# Notebook: a minibinder against a WYL domain-containing protein

The target is a WYL domain-containing protein from Pseudomonadota.

Target sequence: MKPADFHIGLEFVAGAGFRWRCTDVGSRTILAIRLDRNDTNWYQGPPYIAKEVVFDEHDLARCHPTNADALSAAATERQTSAHPGYSSAALTHMLKVRRAHAYPYPGVLRFDRRRTDGEILHPFAGRQEEGEWVVELYLPFQDAYEVMTERDFIALPRATSADLRSRAVTQNTRR

Starting binder, 80 residues: GDLSSEEILEDLADFGVDPKFEVGDDFVITIMGNYIVVIPKDKSDIVQVRLSDSLEELLKRVEEKYSKEDAEKIKKALNQ

A model of the two together, with the target as the first chain:
Amino acid sequence: MKPADFHIGLEFVAGAGFRWRCTDVGSRTILAIRLDRNDTNWYQGPPYIAKEVVFDEHDLARCHPTNADALSAAATERQTSAHPGYSSAALTHMLKVRRAHAYPYPGVLRFDRRRTDGEILHPFAGRQEEGEWVVELYLPFQDAYEVMTERDFIALPRATSADLRSRAVTQNTRR
Amino acid sequence: GDLSSEEILEDLADFGVDPKFEVGDDFVITIMGNYIVVIPKDKSDIVQVRLSDSLEELLKRVEEKYSKEDAEKIKKALNQ
């Protein structure tokens, strides 16, 4: 979705099936509150008791009008994406590590990035090492883990669909 | 400390986990492998369609396998 698709009061779905209500519409972003309680008084405003959350262009790409739209979009992505996905072992490991470390900069973990050799880096956690933040990385095409300083990681370009396709082509030649 | 259930679900969304939602106390709908699946909480038989199939086909198979009432519950949840 894009900001033009929204109006104040519009209900929509995002994330793992959470329901939201739009509370403001900007030129690039929207504000929304999560609909997680049955008490209508909880959602009165402005000003709101419920936390207004900013949805930027990255978040809006993952918003859908209905559960059916979200499910259809996920099905289409699964069929057309060059991304190899995540094994159960990889998901379990990444979630355990993320819970074990308090990383204060969740924005660093929002975007996969492309390394200079074309490898795709999925950031899943951060920790301090000798007074510097390091980002813990999963490499989905290698099923492997690496670390990188936060500084070096955020300097890399964000991975695109074209980067994923290019990496997928080389997967067969690297073996 | 321990994370709340909502924090766990937000973390899963960040990893790009497929959508998963409950239909009342009766069903869970999600993607498993190459299928959209309906998992009943109190029954043994699942209903599934391929990712390329329509959700209308999913609802038809729910009606055939379970009931028209169950298909209407799922249809309502899908439209939310």

Every structure and every effect on binding below is a computed, plausible guess from a structure prediction model; none was measured.

## Helix 1, strand 1 and the two ends of the chain

Round 1 combined L3→Q, I29→W and Q80→Y. The calculation strongly disfavored the set, and the parent stayed the starting design. In the parent, L3 lay against target R99, I29 on strand 2 only grazed target L71, and Q80 at the C-terminus made backbone hydrogen bonds to target R19 and N67. The variant had no dependable modelled placement, so its own contacts cannot be read. The bulk of W29 and Y80 may have been hard to fit, but the three mutations were not separated.

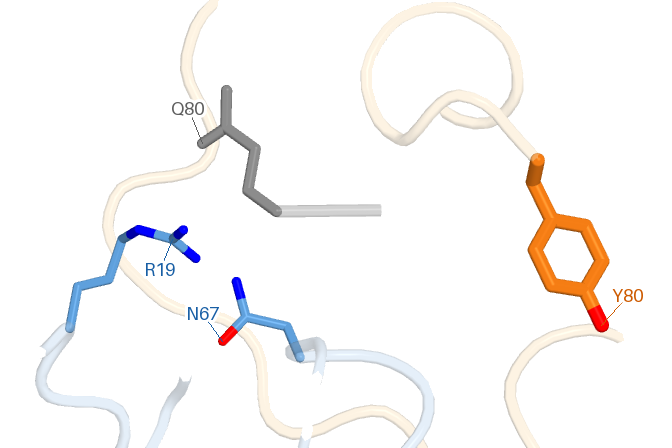
Q80→Y laid onto the earlier design's pose, with the old side chain in gray, the new one in orange and target residues R19 and N67 in blue. Only one of the repeated predictions is pictured each time, with dashes for its possible hydrogen bonds; the description keeps to bonds found in a majority of the models.

Round 2 took the same parent and tried E10→S, D11→I and F21→Y. It was predicted to bind far worse, and the parent was kept. On helix 1, E10 had formed a salt bridge with target R34 and D11 had rested on target L95; on strand 1, F21 had covered target N67. Serine carries no charge, so that salt bridge could not survive, which may have contributed. The prediction gave no trustworthy pose to show what I11 or Y21 would do.

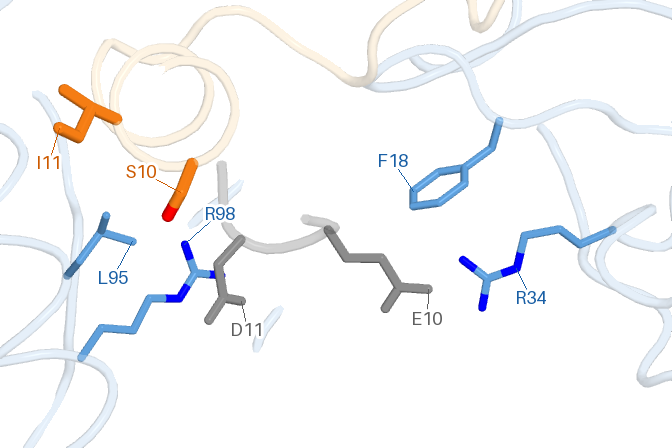
D11→I and E10→S laid onto the earlier design's pose, near target residues F18, R34, L95 and R98.

Round 3 changed F21→E, I36→F and A77→L. The result was a large predicted loss, leaving the parent as it was. F21 had packed against target N67, I36 on strand 3 against target L71, and A77 on helix 3 had given a backbone hydrogen bond to N67. Replacing an aromatic ring with a charged side chain at 21 probably suited that contact poorly, although the two enlarged residues may have mattered as much.

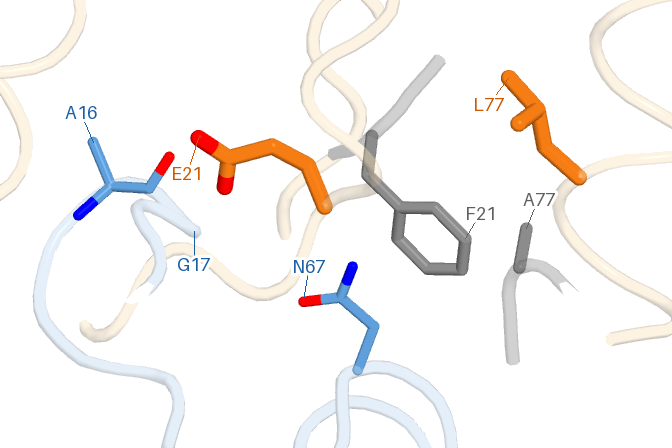
F21→E and A77→L, with target residues A16, G17 and N67.

Round 4 introduced F15→W, K20→F and L78→W. The calculation disfavored it heavily; the parent did not change. F15 sat at the center of helix 1's contact, touching target M94, L95, R98, H122 and F124. L78 on helix 3 packed against target A68 and shared a backbone hydrogen bond with it, while K20 had only a faint contact with target A16. Two tryptophans may have been too large for these sites, but the binding mode was not resolved.

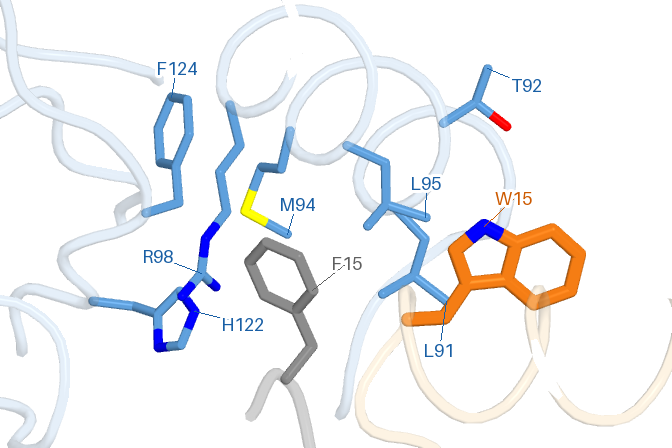
F15→W laid onto the earlier design's pose, with target residues L91, T92, M94, L95, R98, H122 and F124.

## Helix 1 and helix 2

Round 5 brought together D11→I, A13→E, D14→E and L55→F. This set was favored by the calculation, and all four mutations were carried forward into a new parent. I11 kept target L95 and added L91. E13 gained a salt bridge with target R34 and packed against F18, where A13 had made only slight contact with G15 and A16. E14 held D14's salt bridge with target R98 and also packed on it. On helix 2, F55 kept L55's contact with target A68 and reached L71. Greasy contacts and acid–arginine pairs both grew, a plausible reason for the gain, though no single mutation can claim it. D11→I had also been in the disfavored set of round 2, so its company matters.

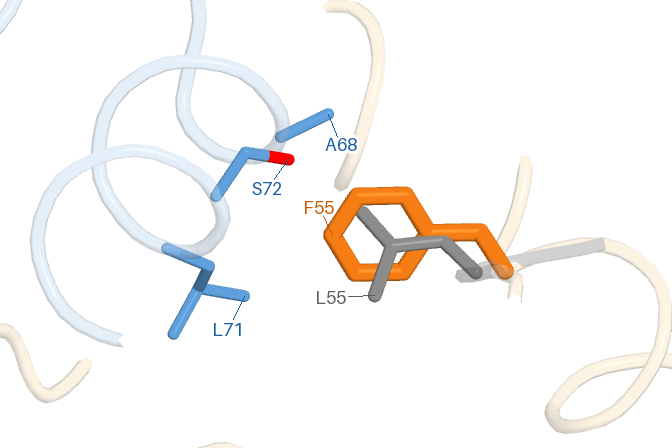
L55→F, with target residues A68, L71 and S72.

Round 6 tested E14→Q, D18→E, I29→S and F55→L. It was predicted to bind much worse, and the round 5 parent remained. E14 had been paired with target R98, D18 with target R78, and F55 had packed on A68 and L71; I29 still touched L71 only lightly. Glutamine is uncharged and cannot keep a salt bridge with R98, one likely cost among four mutations. The model offered no firm pose.

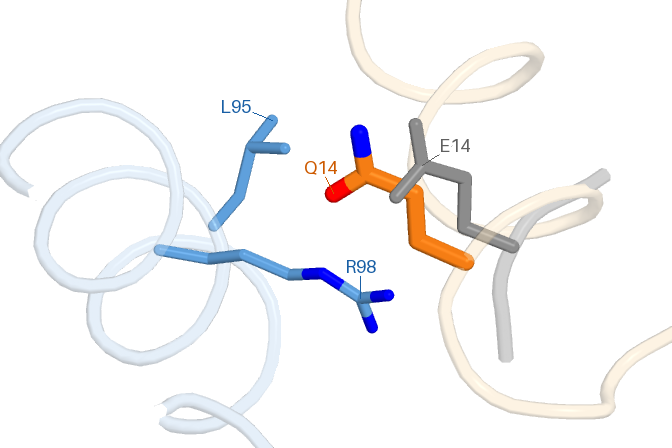
E14→Q, with target residues L95 and R98.

Round 7 tried E10→D, K20→R and F55→W, again on the round 5 parent. A large predicted loss followed, and nothing was carried forward. In this parent E10 formed its salt bridge with target R99, K20 skirted A16 and G17, and F55 covered A68 and L71. Aspartate and arginine preserved the charges at 10 and 20, so the change in size, including the larger W55, is the more likely problem. With the complex left unsettled, that remains a guess.

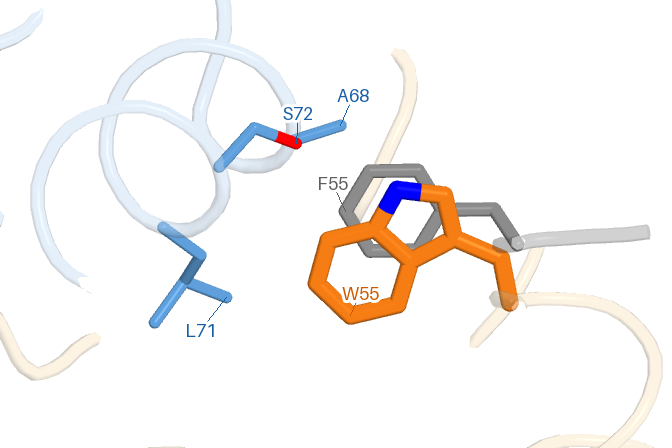
F55→W, with target residues A68, L71 and S72.

Round 8 combined E10→Q, K20→F and I46→G. The calculation favored it, and all three mutations entered the parent. Q10 gave up the salt bridge with target R99 and only brushed R98. F20 gained a mutual backbone hydrogen bond with target A16, while position 46, in a loop, had no steady target contact before or after. The new backbone bond may have helped, but the contacts do not clearly explain why losing a charge pair was tolerated.

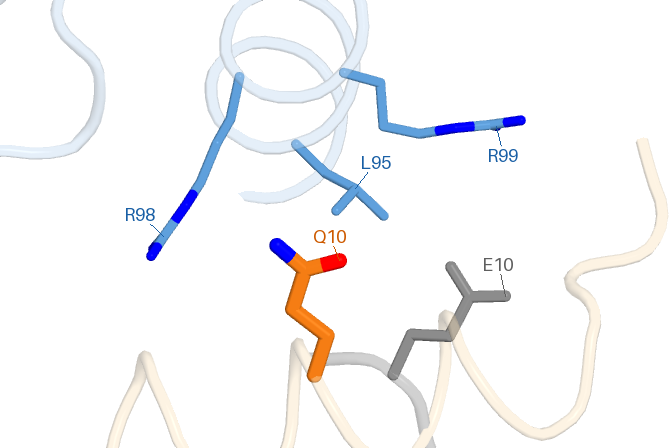
E10→Q, with target residues L95, R98 and R99.

## The loops, strand 1 and helix 3

Round 9 changed F20→R, G33→K and L78→I. It was strongly disfavored, so the round 8 parent stood. F20 had its backbone bond with target A16, G33 a backbone hydrogen bond to target R78, and L78 both packed on and backbone-bonded to A68. A lysine at 33 would put a positive charge near positively charged R78, a plausible source of repulsion. No reliable pose was available to test this.

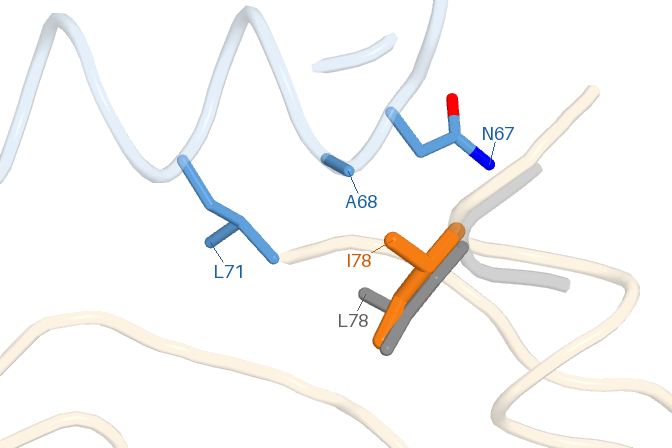
L78→I laid onto the earlier design's pose, with target residues N67, A68 and L71.

Round 10 put in F21→L, I29→P, F55→V and Q80→N. The set was predicted to bind far worse, and the parent was unchanged. F21 had by then spread over target V13, G17, N67 and L71; F55 covered A68 and L71; Q80 shared backbone hydrogen bonding with N67. Proline inside strand 2 probably disturbed the binder's own fold, since it lacks the backbone N–H that strands use. Smaller side chains at 21 and 55 could have added to the loss.

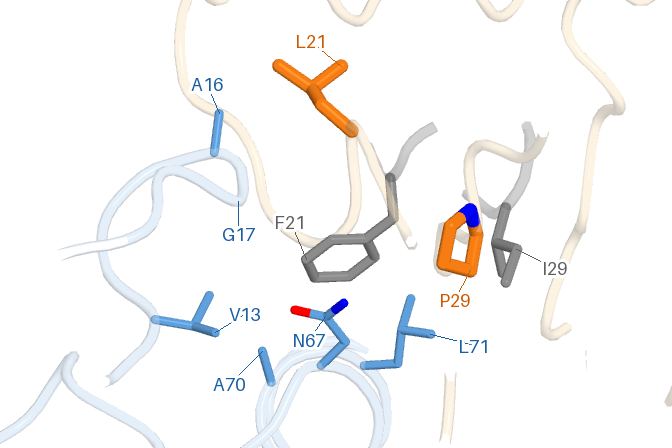
F21→L and I29→P laid onto the earlier design's pose, with target residues V13, A16, G17, N67, A70 and L71.

Round 11 made G16→E, D18→E and G33→D. It was favored by the calculation, and all three were carried forward. E16 gained a light touch on target A16. E18 lost D18's salt bridge with target R78 and lay loosely near G15 and A74, while D33 kept G33's backbone hydrogen bond to R78. Elsewhere Q10 gained a hydrogen bond to R99, I11 regained L91, and E14 reached L95; F15 let go of L91, and F21 of V13 and G17. An acidic residue at 33 may suit nearby R78, though no salt bridge appeared there.

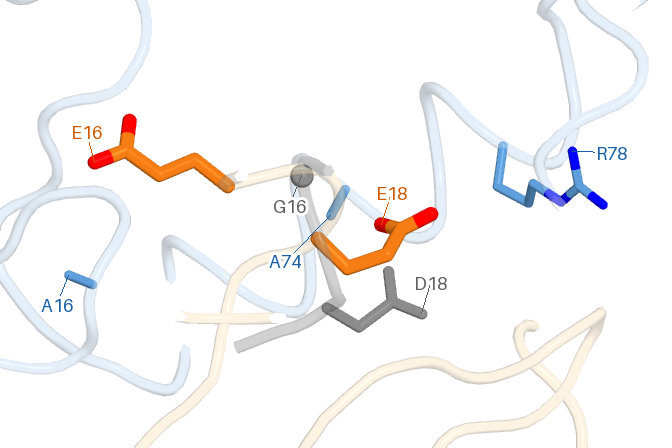
D18→E and G16→E, with target residues A16, A74 and R78.

Round 12 tried Q10→S, F21→Y, T30→V and Q80→K. A large predicted loss resulted, and the round 11 parent was kept. Q10 had been hydrogen-bonded to target R99, F21 had packed on N67 and L71, T30 had barely reached L71, and Q80 had backbone hydrogen bonds to N67. Serine is shorter than glutamine and may not have reached R99. The variant's placement was too uncertain to say more.

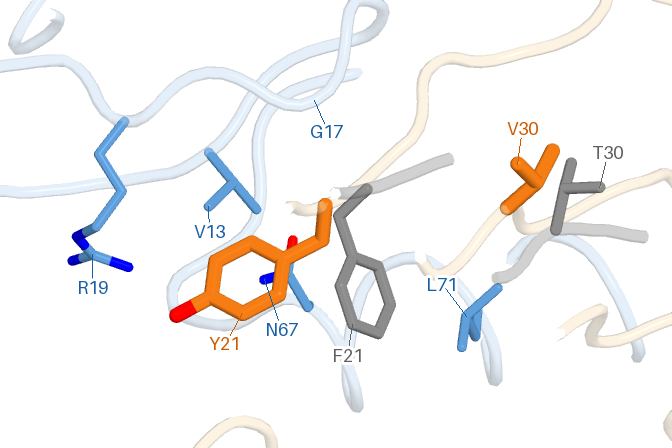
F21→Y and T30→V laid onto the earlier design's pose, with target residues V13, G17, R19, N67 and L71.

## Around F15

Round 13 combined L3→N, F15→L, L51→F and Q80→N. It was predicted to bind worse, and the parent stayed. This time the pose could be read. N3 lost L3's contact with target S88. L15 kept M94, L95 and R98 and gained L91, but lost F124. F51 held the same A75, R78 and Q79 as L51, and N80 kept N67 while adding a backbone hydrogen bond to R19. E14 moved its salt bridge from R98 to R99, and P19 lost A70. Leucine has no aromatic ring to set against F124, one possible reason for the loss.

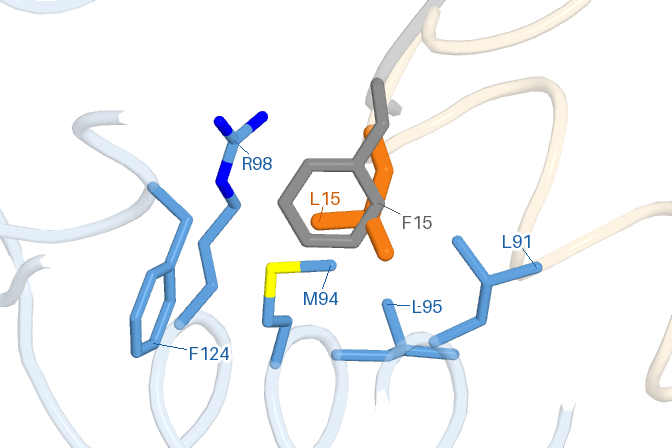
F15→L, with target residues L91, M94, L95, R98 and F124.

Round 14 introduced E16→M, P19→V, N34→K and L78→F. The calculation disfavored it strongly; the parent held. P19 had packed on target A70, L71 and A74, and L78 on A68, while E16 and N34 had only weak contacts with A16 and R78. K34 would add positive charge near R78, which may have been unwelcome, but no confident arrangement emerged and four mutations were mixed.

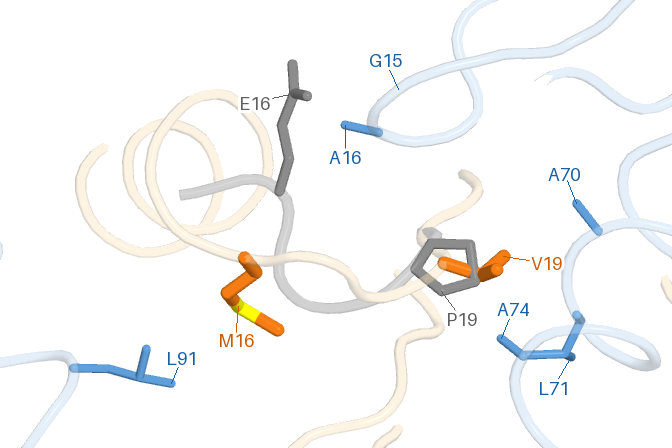
P19→V and E16→M, with target residues G15, A16, A70, L71, A74 and L91.

Round 15 tested F15→Y, L51→I and F55→V. It was predicted to bind far worse, with no change of parent. Y15 kept only M94 of F15's partners, and V55 had no steady contact where F55 had covered A68 and L71. I51 retained all of L51's contacts, and I36 gained L71. E14 lost its backbone hydrogen bond to R98, and V17 its packing on Y86 and L91. Valine's smaller size probably explains the gap at 55.

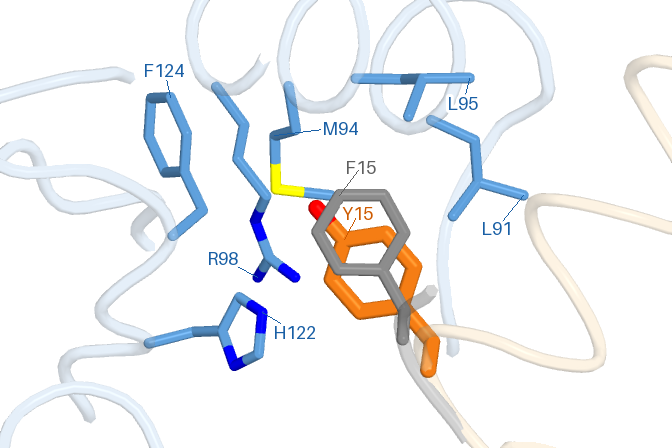
F15→Y, with target residues L91, M94, L95, R98, H122 and F124.

Round 16 paired L3→N with F15→Y and F55→Y. This was a plain predicted loss, and the parent was retained. N3 only grazed S88 and T92. Y15 now touched L91, M94, R98 and F124 and hydrogen-bonded to H122, but missed L95; Y55 kept A68 and lost L71. Q10 lost R99, and E14 exchanged R98 for R99. The added polarity of tyrosine may fit the greasy patch around L71 less well.

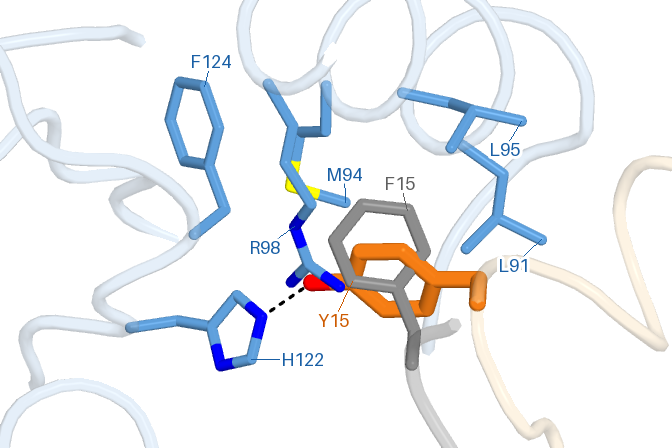
F15→Y, with target residues L91, M94, L95, R98, H122 and F124.

The best design overall was therefore the round 11 parent, with a large predicted gain over the start: GDLSSEEILQILEEFEVEPFFEVGDDFVITIMDNYIVVIPKDKSDGVQVRLSDSFEELLKRVEEKYSKEDAEKIKKALNQ

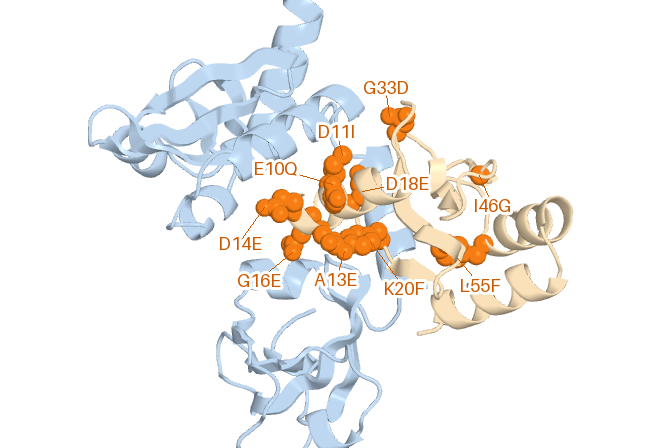
The whole final complex, with the target in pale blue, the binder in pale orange and the side chains that differ from the start as orange spheres.

## What this target wants from a binder

The predictions favor a greasy helix 1 face flanked by polar and acidic groups. F15 covers target M94, L95, R98 and F124, and no set replacing it with W, L or Y was favored. I11 adds L91 and L95. E14 answers R98, and the one set that removed its charge fared far worse. Position 10 accepts glutamine, which can hydrogen-bond to R99; sets with serine or aspartate there were disfavored.

Around target N67, A68 and L71, the predictions favor phenylalanine at 21 and 55 and leucine at 78. Every set with another residue at 21 or 78 was disfavored, as was every set replacing F55, whether with something smaller, larger or more polar. P19 packs nearby, on A70, L71 and A74, and the backbone at 77 and 80 bonds to N67.

Near R78, aspartate at 33 appeared in a favored set and lysine in a disfavored one, so added positive charge looks best avoided. Position 18 is less clear: D→E appeared in one disfavored set and one favored set. Changes at I29 are also suspect despite its faint contact, since all three sets containing one did far worse. Because mutations always came in groups, these are leanings for each position, not isolated effects.